The site on this PIN domain-containing protein from Bacteroidota poses a problem of mixed chemistry. Its helices expose aromatic rings and a proline, which gain from being shielded from water, but close by lie lysines, glutamates and polar loops, which are costly to bury without a partner. The binder, a nanobody of 121 residues, has to accommodate both kinds of surface.

Target sequence: MNHYFLDTNILVDFLANREPFGKFAMQILNKSLQKEWILWTSDNSILTSYYILSKEIGGSESRSKISRIIKFLEIQPTIKDHIQQALASDFKDLEDGVQHFCAASIEGIQGIITRNKKEFGLSQIPVFEPWELI

Starting nanobody: QVQLVETGGGLVQPGGSLRLSCTASGFTFGSWVMNWVRQAPGKGLEWLSSITAKERFKLYADSVKGRFTISRDNAKNTLYLQMNSLQPDDTAVYFCAKIAEGHSDSEYDYWGQGTQVTVSS

Computed backbone of the complex, before any changes:
Amino acid sequence: MNHYFLDTNILVDFLANREPFGKFAMQILNKSLQKEWILWTSDNSILTSYYILSKEIGGSESRSKISRIIKFLEIQPTIKDHIQQALASDFKDLEDGVQHFCAASIEGIQGIITRNKKEFGLSQIPVFEPWELI
Amino acid sequence: QVQLVETGGGLVQPGGSLRLSCTASGFTFGSWVMNWVRQAPGKGLEWLSSITAKERFKLYADSVKGRFTISRDNAKNTLYLQMNSLQPDDTAVYFCAKIAEGHSDSEYDYWGQGTQVTVSS
Repeated sequence: MNHYFLDTNILVDFLANREPFGKFAMQILNKSLQKEWILWTSDNSILTSYYILSKEIGGSESRSKISRIIKFLEIQPTIKDHIQQALASDFKDLEDGVQHFCAASIEGIQGIITRNKKEFGLSQIPVFEPWELI
Repeated sequence: QVQLVETGGGLVQPGGSLRLSCTASGFTFGSWVMNWVRQAPGKGLEWLSSITAKERFKLYADSVKGRFTISRDNAKNTLYLQMNSLQPDDTAVYFCAKIAEGHSDSEYDYWGQGTQVTVSS
């Protein structure tokens, strides 16, 4: 069973139908629906996705879409250690660093899926763009 | 230097067919998702179709699904779009485009100068 962590931008691409990326994100999520992969994200990634999406389509619709997608995801809680590791690291974007250390704490994690592969250049685990996996 | 050169456009009657080609150079064509987009007069870019590097997935906008077929020949660095059942609303300049890397606000890194498709009776 393959385990991957979804970056915030993959969630937003799907939820906001940002083509062509929305279609690629849908193919990734279908792997969870077909029970081929276990997909993870963080609690922080969900809340950031809600914030971004609510500015585009409003809070009510955003909550509805997130409620549906969460059924395909496992959520790893962000803990103090993840934040401390990110703060001590050279990740340029602190949020990306926190997501990275949260993802790295998941037993059996095989990598992070993101459109921003260069932002994860310091990653200790493999990083994939969606089309590299499908 | 990256180059994408689209060919195969022209004038066609409604219901007709055209096959577009796009020849690529200056990057590793077989490693990247390639796309077809179009721009109708006075409108923005519309994504039509994507094909993965190894052709495992072919993705289509709802407006062209069932009528257009994307394909590629990685040995010839060439992308194709078979367009069937063309309608006047398909009139546009058609571009092939390489998917963007990383942080870009753009969906695409490079595209060509395009080829005109005109559907008119």

Numbering runs sequentially along each chain and follows no antibody scheme. Every structure and every verdict on binding here is computed, and none is measured.

In the starting model, the target's Phe24 is surrounded by the binder's Val33 from CDR1 and Ser50, Thr52 and Leu59 from CDR2. Framework residue Trp47 lies against target Glu19, Pro20 and Lys23. From CDR3, Ile99 meets target Phe21 and Trp131, and Glu101 forms a salt bridge with target Lys118. Each candidate is made from the working design, meaning the best so far, and is compared with it.

## Candidate 1: Val33Tyr + Arg56Val

The Val33Tyr + Arg56Val variant, modelled in complex with the target, is seemingly a weaker binder. In the working design, Val33 rests against target Phe24 and Trp131, while Arg56 in CDR2 sits near the like charge of target Lys31.

Removing that arginine should ease a repulsion, but tyrosine needs much more room than valine. The variant has no reliable placement on the target, so its new contacts are unknown, and this pair alone cannot separate the two effects. Neither change is kept.

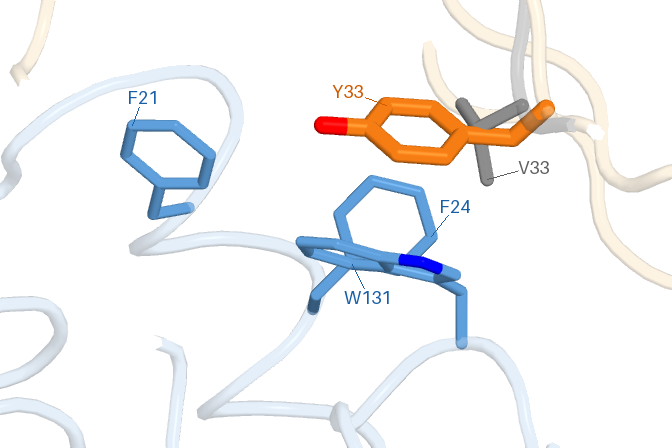
Val33Tyr laid onto the earlier design's pose, with the old side chain in gray, the new one in orange and target Phe21, Phe24 and Trp131 in blue. Dashes in these pictures mark polar contacts in a single prediction; only those that persist from model to model count as bonds in the text.

## Candidate 2: Val33Tyr

With Val33Tyr alone, the nanobody is predicted to bind the target less readily. Valine's contacts with target Phe24 and Trp131 give way to an uncertain pose, plausibly because a phenol ring cannot fit where a compact branched side chain does. The tyrosine is therefore enough to cause a loss, while the effect of Arg56Val by itself stays unknown. Val33 remains.

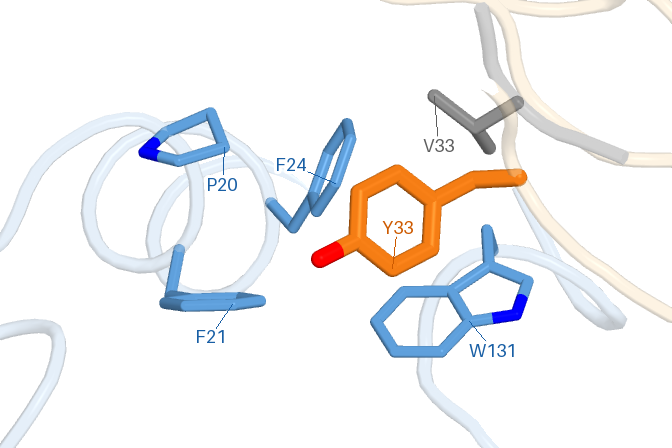
Val33Tyr beside target Pro20, Phe21, Phe24 and Trp131.

## Candidate 3: Lys58Thr

Bearing the Lys58Thr substitution, the binder is expected to hold the target less strongly. Lys58 lies in CDR2 and has no persistent contact with the target, and the threonine variant cannot be placed with confidence. The contacts do not explain this loss, and the working design stays as it is.

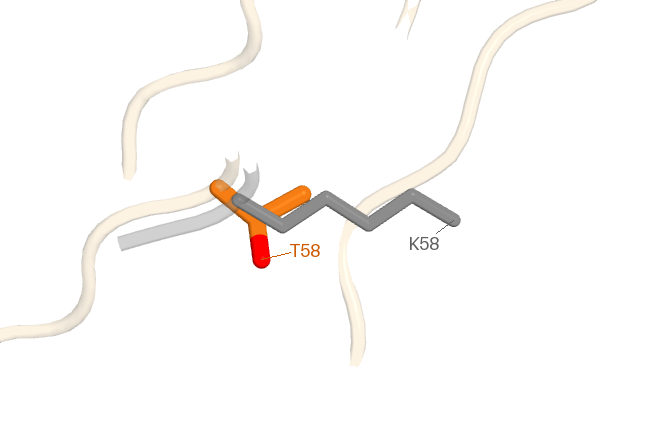
Lys58Thr, with no target residue near enough to be drawn.

## Candidate 4: Thr52Tyr

Set against the working design, the Thr52Tyr variant ranks lower for predicted binding. Thr52 is one of the short CDR2 side chains touching target Phe24. A tyrosine could in principle stack with that ring, but no dependable pose emerges, which suggests that it takes up space the target's ring needs. The threonine stays.

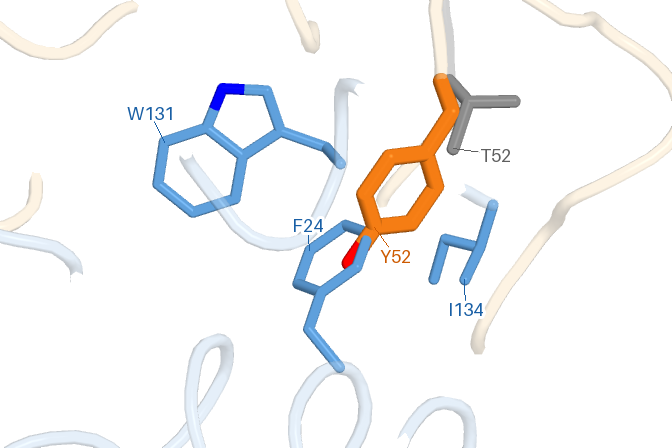
Thr52Tyr laid onto the earlier pose, with target Phe24, Trp131 and Ile134.

## Candidate 5: Val33Trp

In the Val33Trp variant, the modelled interaction with the target is weakened. The largest aromatic side chain replaces the valine next to target Phe24 and Trp131, and the binding geometry becomes uncertain. As with tyrosine, crowding is the likely cause, since aromatic neighbors only reward another ring if there is room for it. The change is dropped.

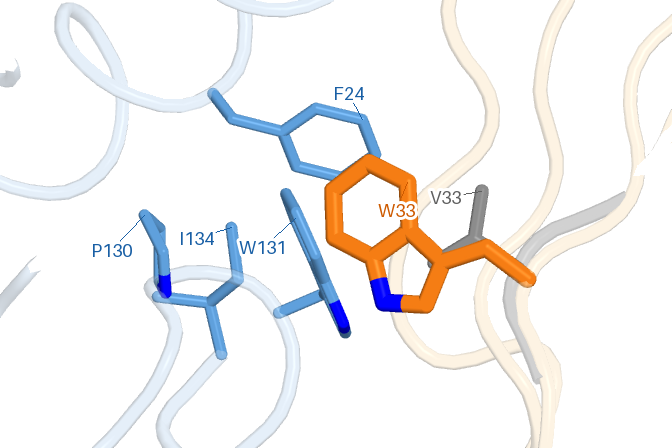
Val33Trp laid onto the earlier pose, with target Phe24, Pro130, Trp131 and Ile134.

## Candidate 6: Gly102Met

The Gly102Met change is predicted to leave the nanobody less able to bind the target. Gly102 in CDR3 only grazes target loop residues Arg115, Asn116 and Glu129, and the methionine variant has no settled pose. Glycine allows close approach and backbone angles that other residues disfavor, so a side chain here may obstruct or reshape the loop. Gly102 is retained.

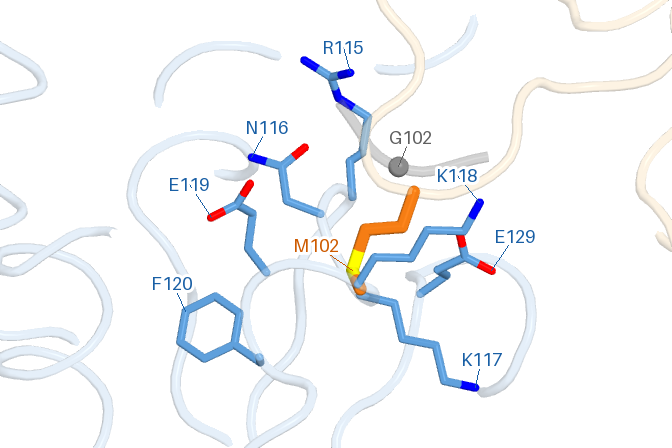
Gly102Met laid onto the earlier pose, with the target stretch from Arg115 to Phe120 and target Glu129.

## Candidate 7: Ser50Phe + Glu107Tyr

Modelled with the target, the Ser50Phe + Glu107Tyr variant appears to be a weaker binder. Ser50 in CDR2 touches target Phe24, and Glu107 in CDR3 lies along target Pro20 and Phe21. Both changes put a large ring where a smaller polar residue already meets a nonpolar surface, and no trustworthy pose results. Either could overfill the interface, but neither is tested alone. Both are set aside.

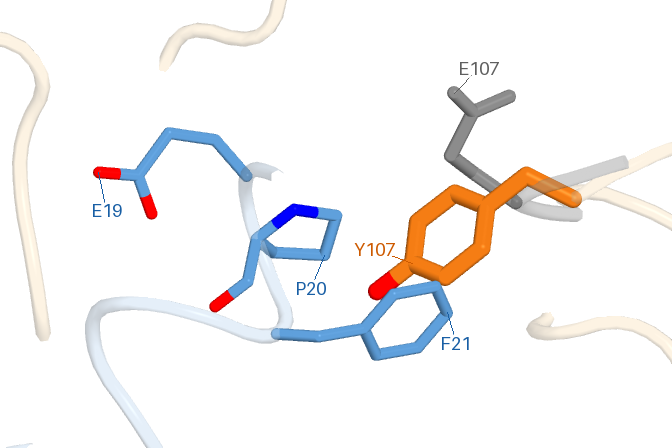
Glu107Tyr laid onto the earlier pose, with target Glu19, Pro20 and Phe21.

## Candidate 8: Gly102Tyr

Carrying Gly102Tyr, the nanobody is computed to bind less readily. Glycine's faint contacts with target Arg115, Asn116 and Glu129 are again replaced by an unresolved pose. A flexible methionine and a rigid aromatic both lose here, which points to added bulk or reduced backbone freedom as the shared problem. The starting sequence is still the working design.

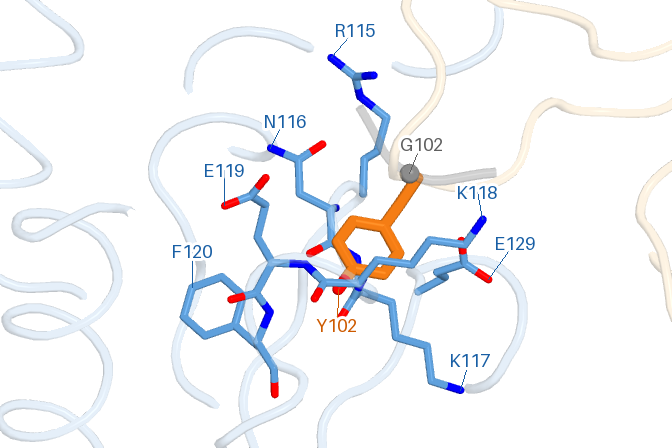
Gly102Tyr laid onto the earlier pose, with target Arg115 through Phe120 and Glu129.

## Candidate 9: Phe57Val

Bearing the Phe57Val substitution, the binder is predicted to bind the target far more strongly. Phe57 in CDR2 contacts target Gln27 and Ile134, whereas valine keeps only the contact with Ile134.

The position thus touches less of the target while the design improves. One reading is that the phenyl ring hinders the seating of CDR2, and that valine preserves a nonpolar contact without the obstruction. Phe57Val enters the working design.

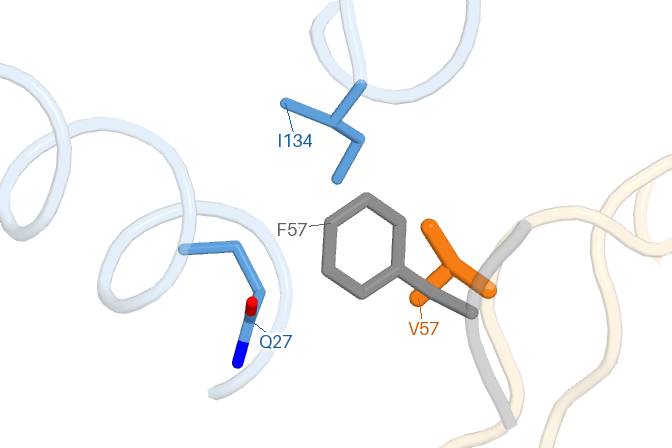
Phe57Val beside target Gln27 and Ile134.

## Candidate 10: Glu55Ser + Lys58Thr

Compared with the working design, the Glu55Ser + Lys58Thr variant ranks higher for computed binding. Neither CDR2 position has a lasting target contact before or after. The new contacts appear in CDR3, where the backbone of Gly102 forms hydrogen bonds with the backbones of target Lys117 and Lys118, and also with target Glu129. Such a close approach fits the earlier losses on replacing this glycine.

How the CDR2 changes bring this about is unclear. Lys58Thr alone loses in the starting sequence, but here both Ser55 and Val57 accompany it, so neither change in the pair can take the credit. Both are carried forward.

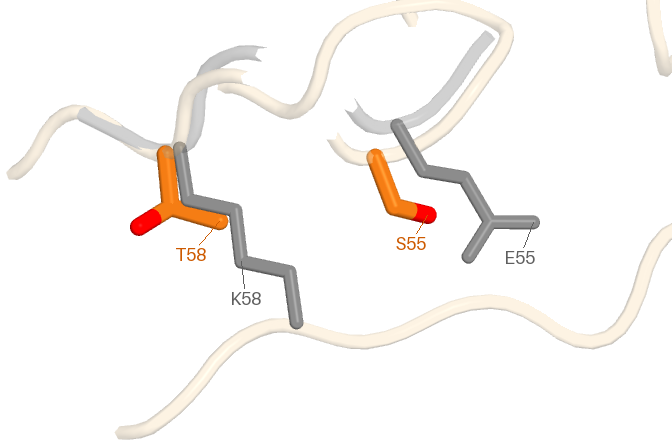
Glu55Ser + Lys58Thr, with no target residue near enough to be drawn.

## Candidate 11: Leu59Phe

In the Leu59Phe variant, the predicted interaction with the target is greatly weakened. Leu59 in CDR2 now lies against target Lys23, Phe24 and Gln27, and phenylalanine reaches the same residues. However, the binder's nearby Val57 loses its contact with target Ile134. The broader, stiffer ring may lift that edge of CDR2 away while keeping its own partners. Leu59 stays.

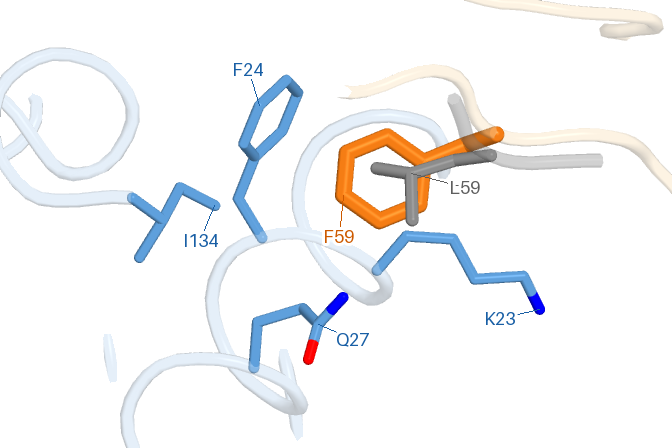
Leu59Phe with target Lys23, Phe24, Gln27 and Ile134.

## Candidate 12: Val33Leu

The Val33Leu change is expected to leave the binder much less able to bind the target. Valine's fit against target Phe24 and Trp131 gives way to a complex with no reliable geometry. Leucine is also aliphatic and only one carbon larger, but it branches farther from the backbone. Together with the tyrosine and tryptophan results, this suggests a space with little tolerance for anything longer than valine. The change is not kept.

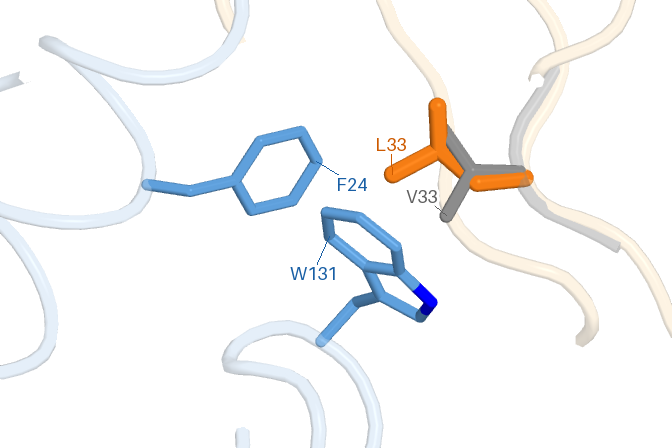
Val33Leu laid onto the earlier pose, with target Phe24 and Trp131.

## Candidate 13: Ser31Lys

The Ser31Lys variant, modelled in complex with the target, seems about the same as a binder. Neither serine nor lysine at this CDR1 position keeps in contact with the target, so the added charge probably stays in solvent. The working design retains Ser31.

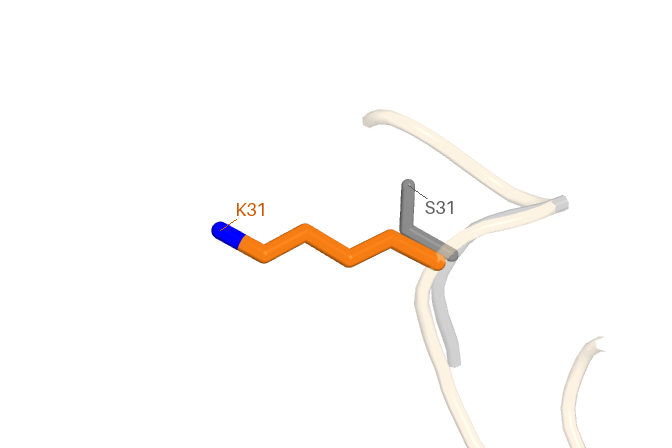
Ser31Lys on the binder, with no target residue near enough to be drawn.

## Candidate 14: Trp32His

With Trp32His, the nanobody is now predicted to bind the target more readily. This CDR1 position makes no consistent target contact with either ring. Elsewhere, the binder's Ile99 gains a contact with target Phe24, while its Glu101 comes close to the like charge of target Glu129.

The smaller side chain may let CDR3 settle differently, with better burial of the target's phenylalanine outweighing the repulsion between carboxylates. Trp32His joins the working design.

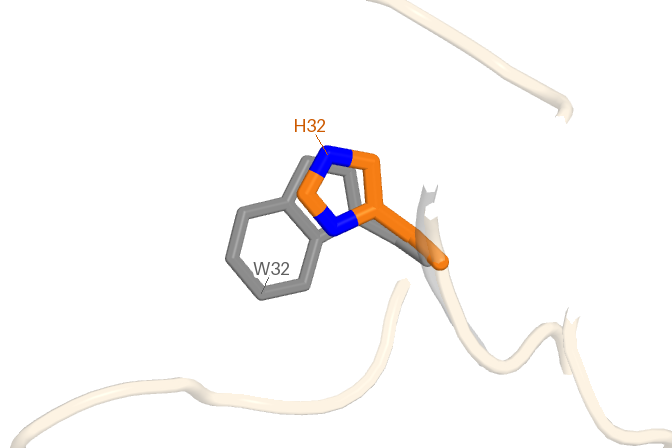
Trp32His, with no target residue near enough to be drawn.

## Candidate 15: Ser50Gly

Bearing the Ser50Gly substitution, the binder is computed to bind far less strongly. Ser50 touches target Phe24, and once its side chain is removed, no convincing pose is found. Glycine may leave a gap beside the ring or loosen the strand at the base of CDR2. Serine is kept.

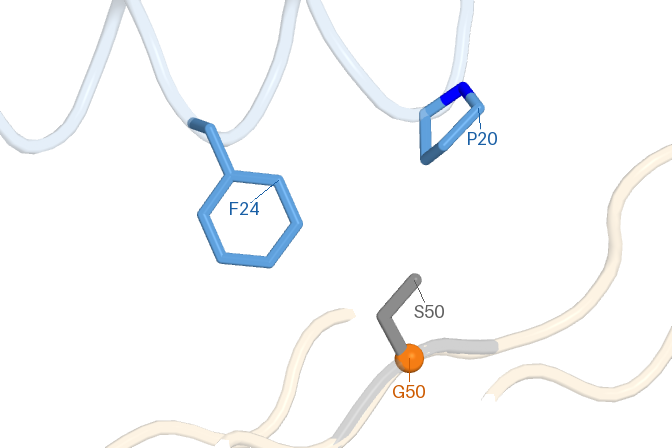
Ser50Gly laid onto the earlier pose, with target Pro20 and Phe24.

## Candidate 16: Leu59Arg + Tyr108Val

Against the working design, the Leu59Arg + Tyr108Val variant ranks far lower for predicted binding. Leu59 covers target Lys23, Phe24 and Gln27, and Tyr108 in CDR3 rests on target Pro20. The variant cannot be placed reliably. Arginine would bring a positive charge next to the target's lysine, and valine would give up the favorable meeting of an aromatic ring with proline. Either or both may account for the loss, and neither is kept.

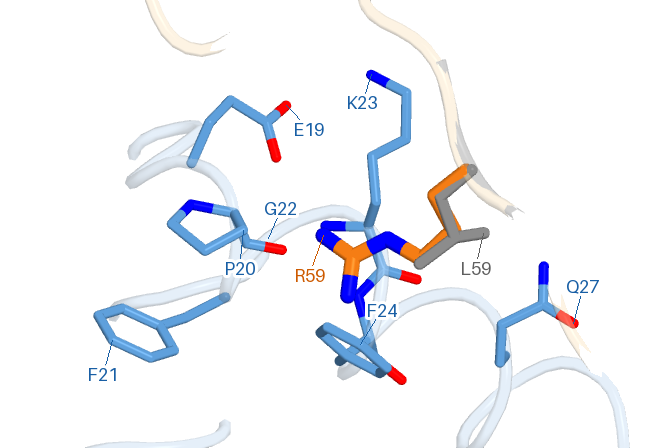
Leu59Arg laid onto the earlier pose, with target Glu19 through Phe24 and Gln27.

## The resulting design

The best design of the series carries Trp32His + Glu55Ser + Phe57Val + Lys58Thr. It ranks far above the start for predicted binding, and its interface is modelled with confidence.

Final nanobody: QVQLVETGGGLVQPGGSLRLSCTASGFTFGSHVMNWVRQAPGKGLEWLSSITAKSRVTLYADSVKGRFTISRDNAKNTLYLQMNSLQPDDTAVYFCAKIAEGHSDSEYDYWGQGTQVTVSS

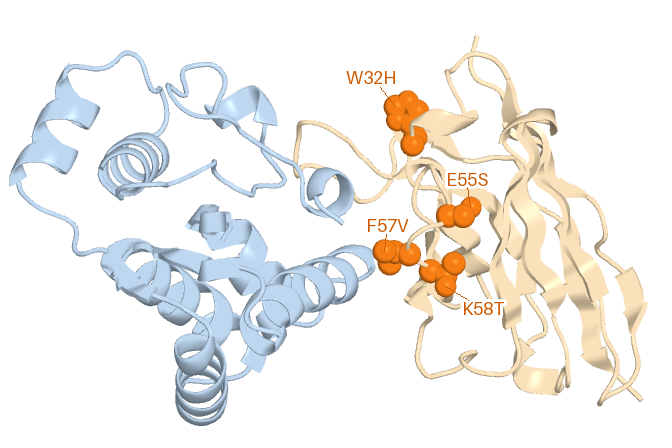
The whole final complex, with the target in pale blue, the binder in pale orange and the side chains that differ from the start as orange spheres.

## What this target wants

The predictions favor a close fit of small and medium side chains around target Phe24, supplied by the binder's Val33, Ser50, Thr52, Leu59 and Ile99. Val33 and Ile99 also cover target Trp131. At the edge of this patch, binder position 57 does much better with valine than with phenylalanine against target Ile134. The binder's aromatic contacts lie around target Pro20, where Trp47 and Tyr108 sit along with Glu107, although none of these is varied alone.

At the polar part of the site, the favored design relies largely on backbone hydrogen bonds. Binder Gly102 bonds with target Lys117, Lys118 and Glu129, His103 with target Arg115, and Ser104 with target Asn116. Positions outside the contact surface matter too, as the models prefer histidine at binder position 32 and Ser55 together with Thr58.

The predictions argue against enlarging the binder's Val33, placing an aromatic ring at 52 or 59, removing the side chain of Ser50, or giving Gly102 a bulky one. They favor compact side chains that leave room for the target's own rings, and a glycine that lets CDR3 lie against the target's backbone.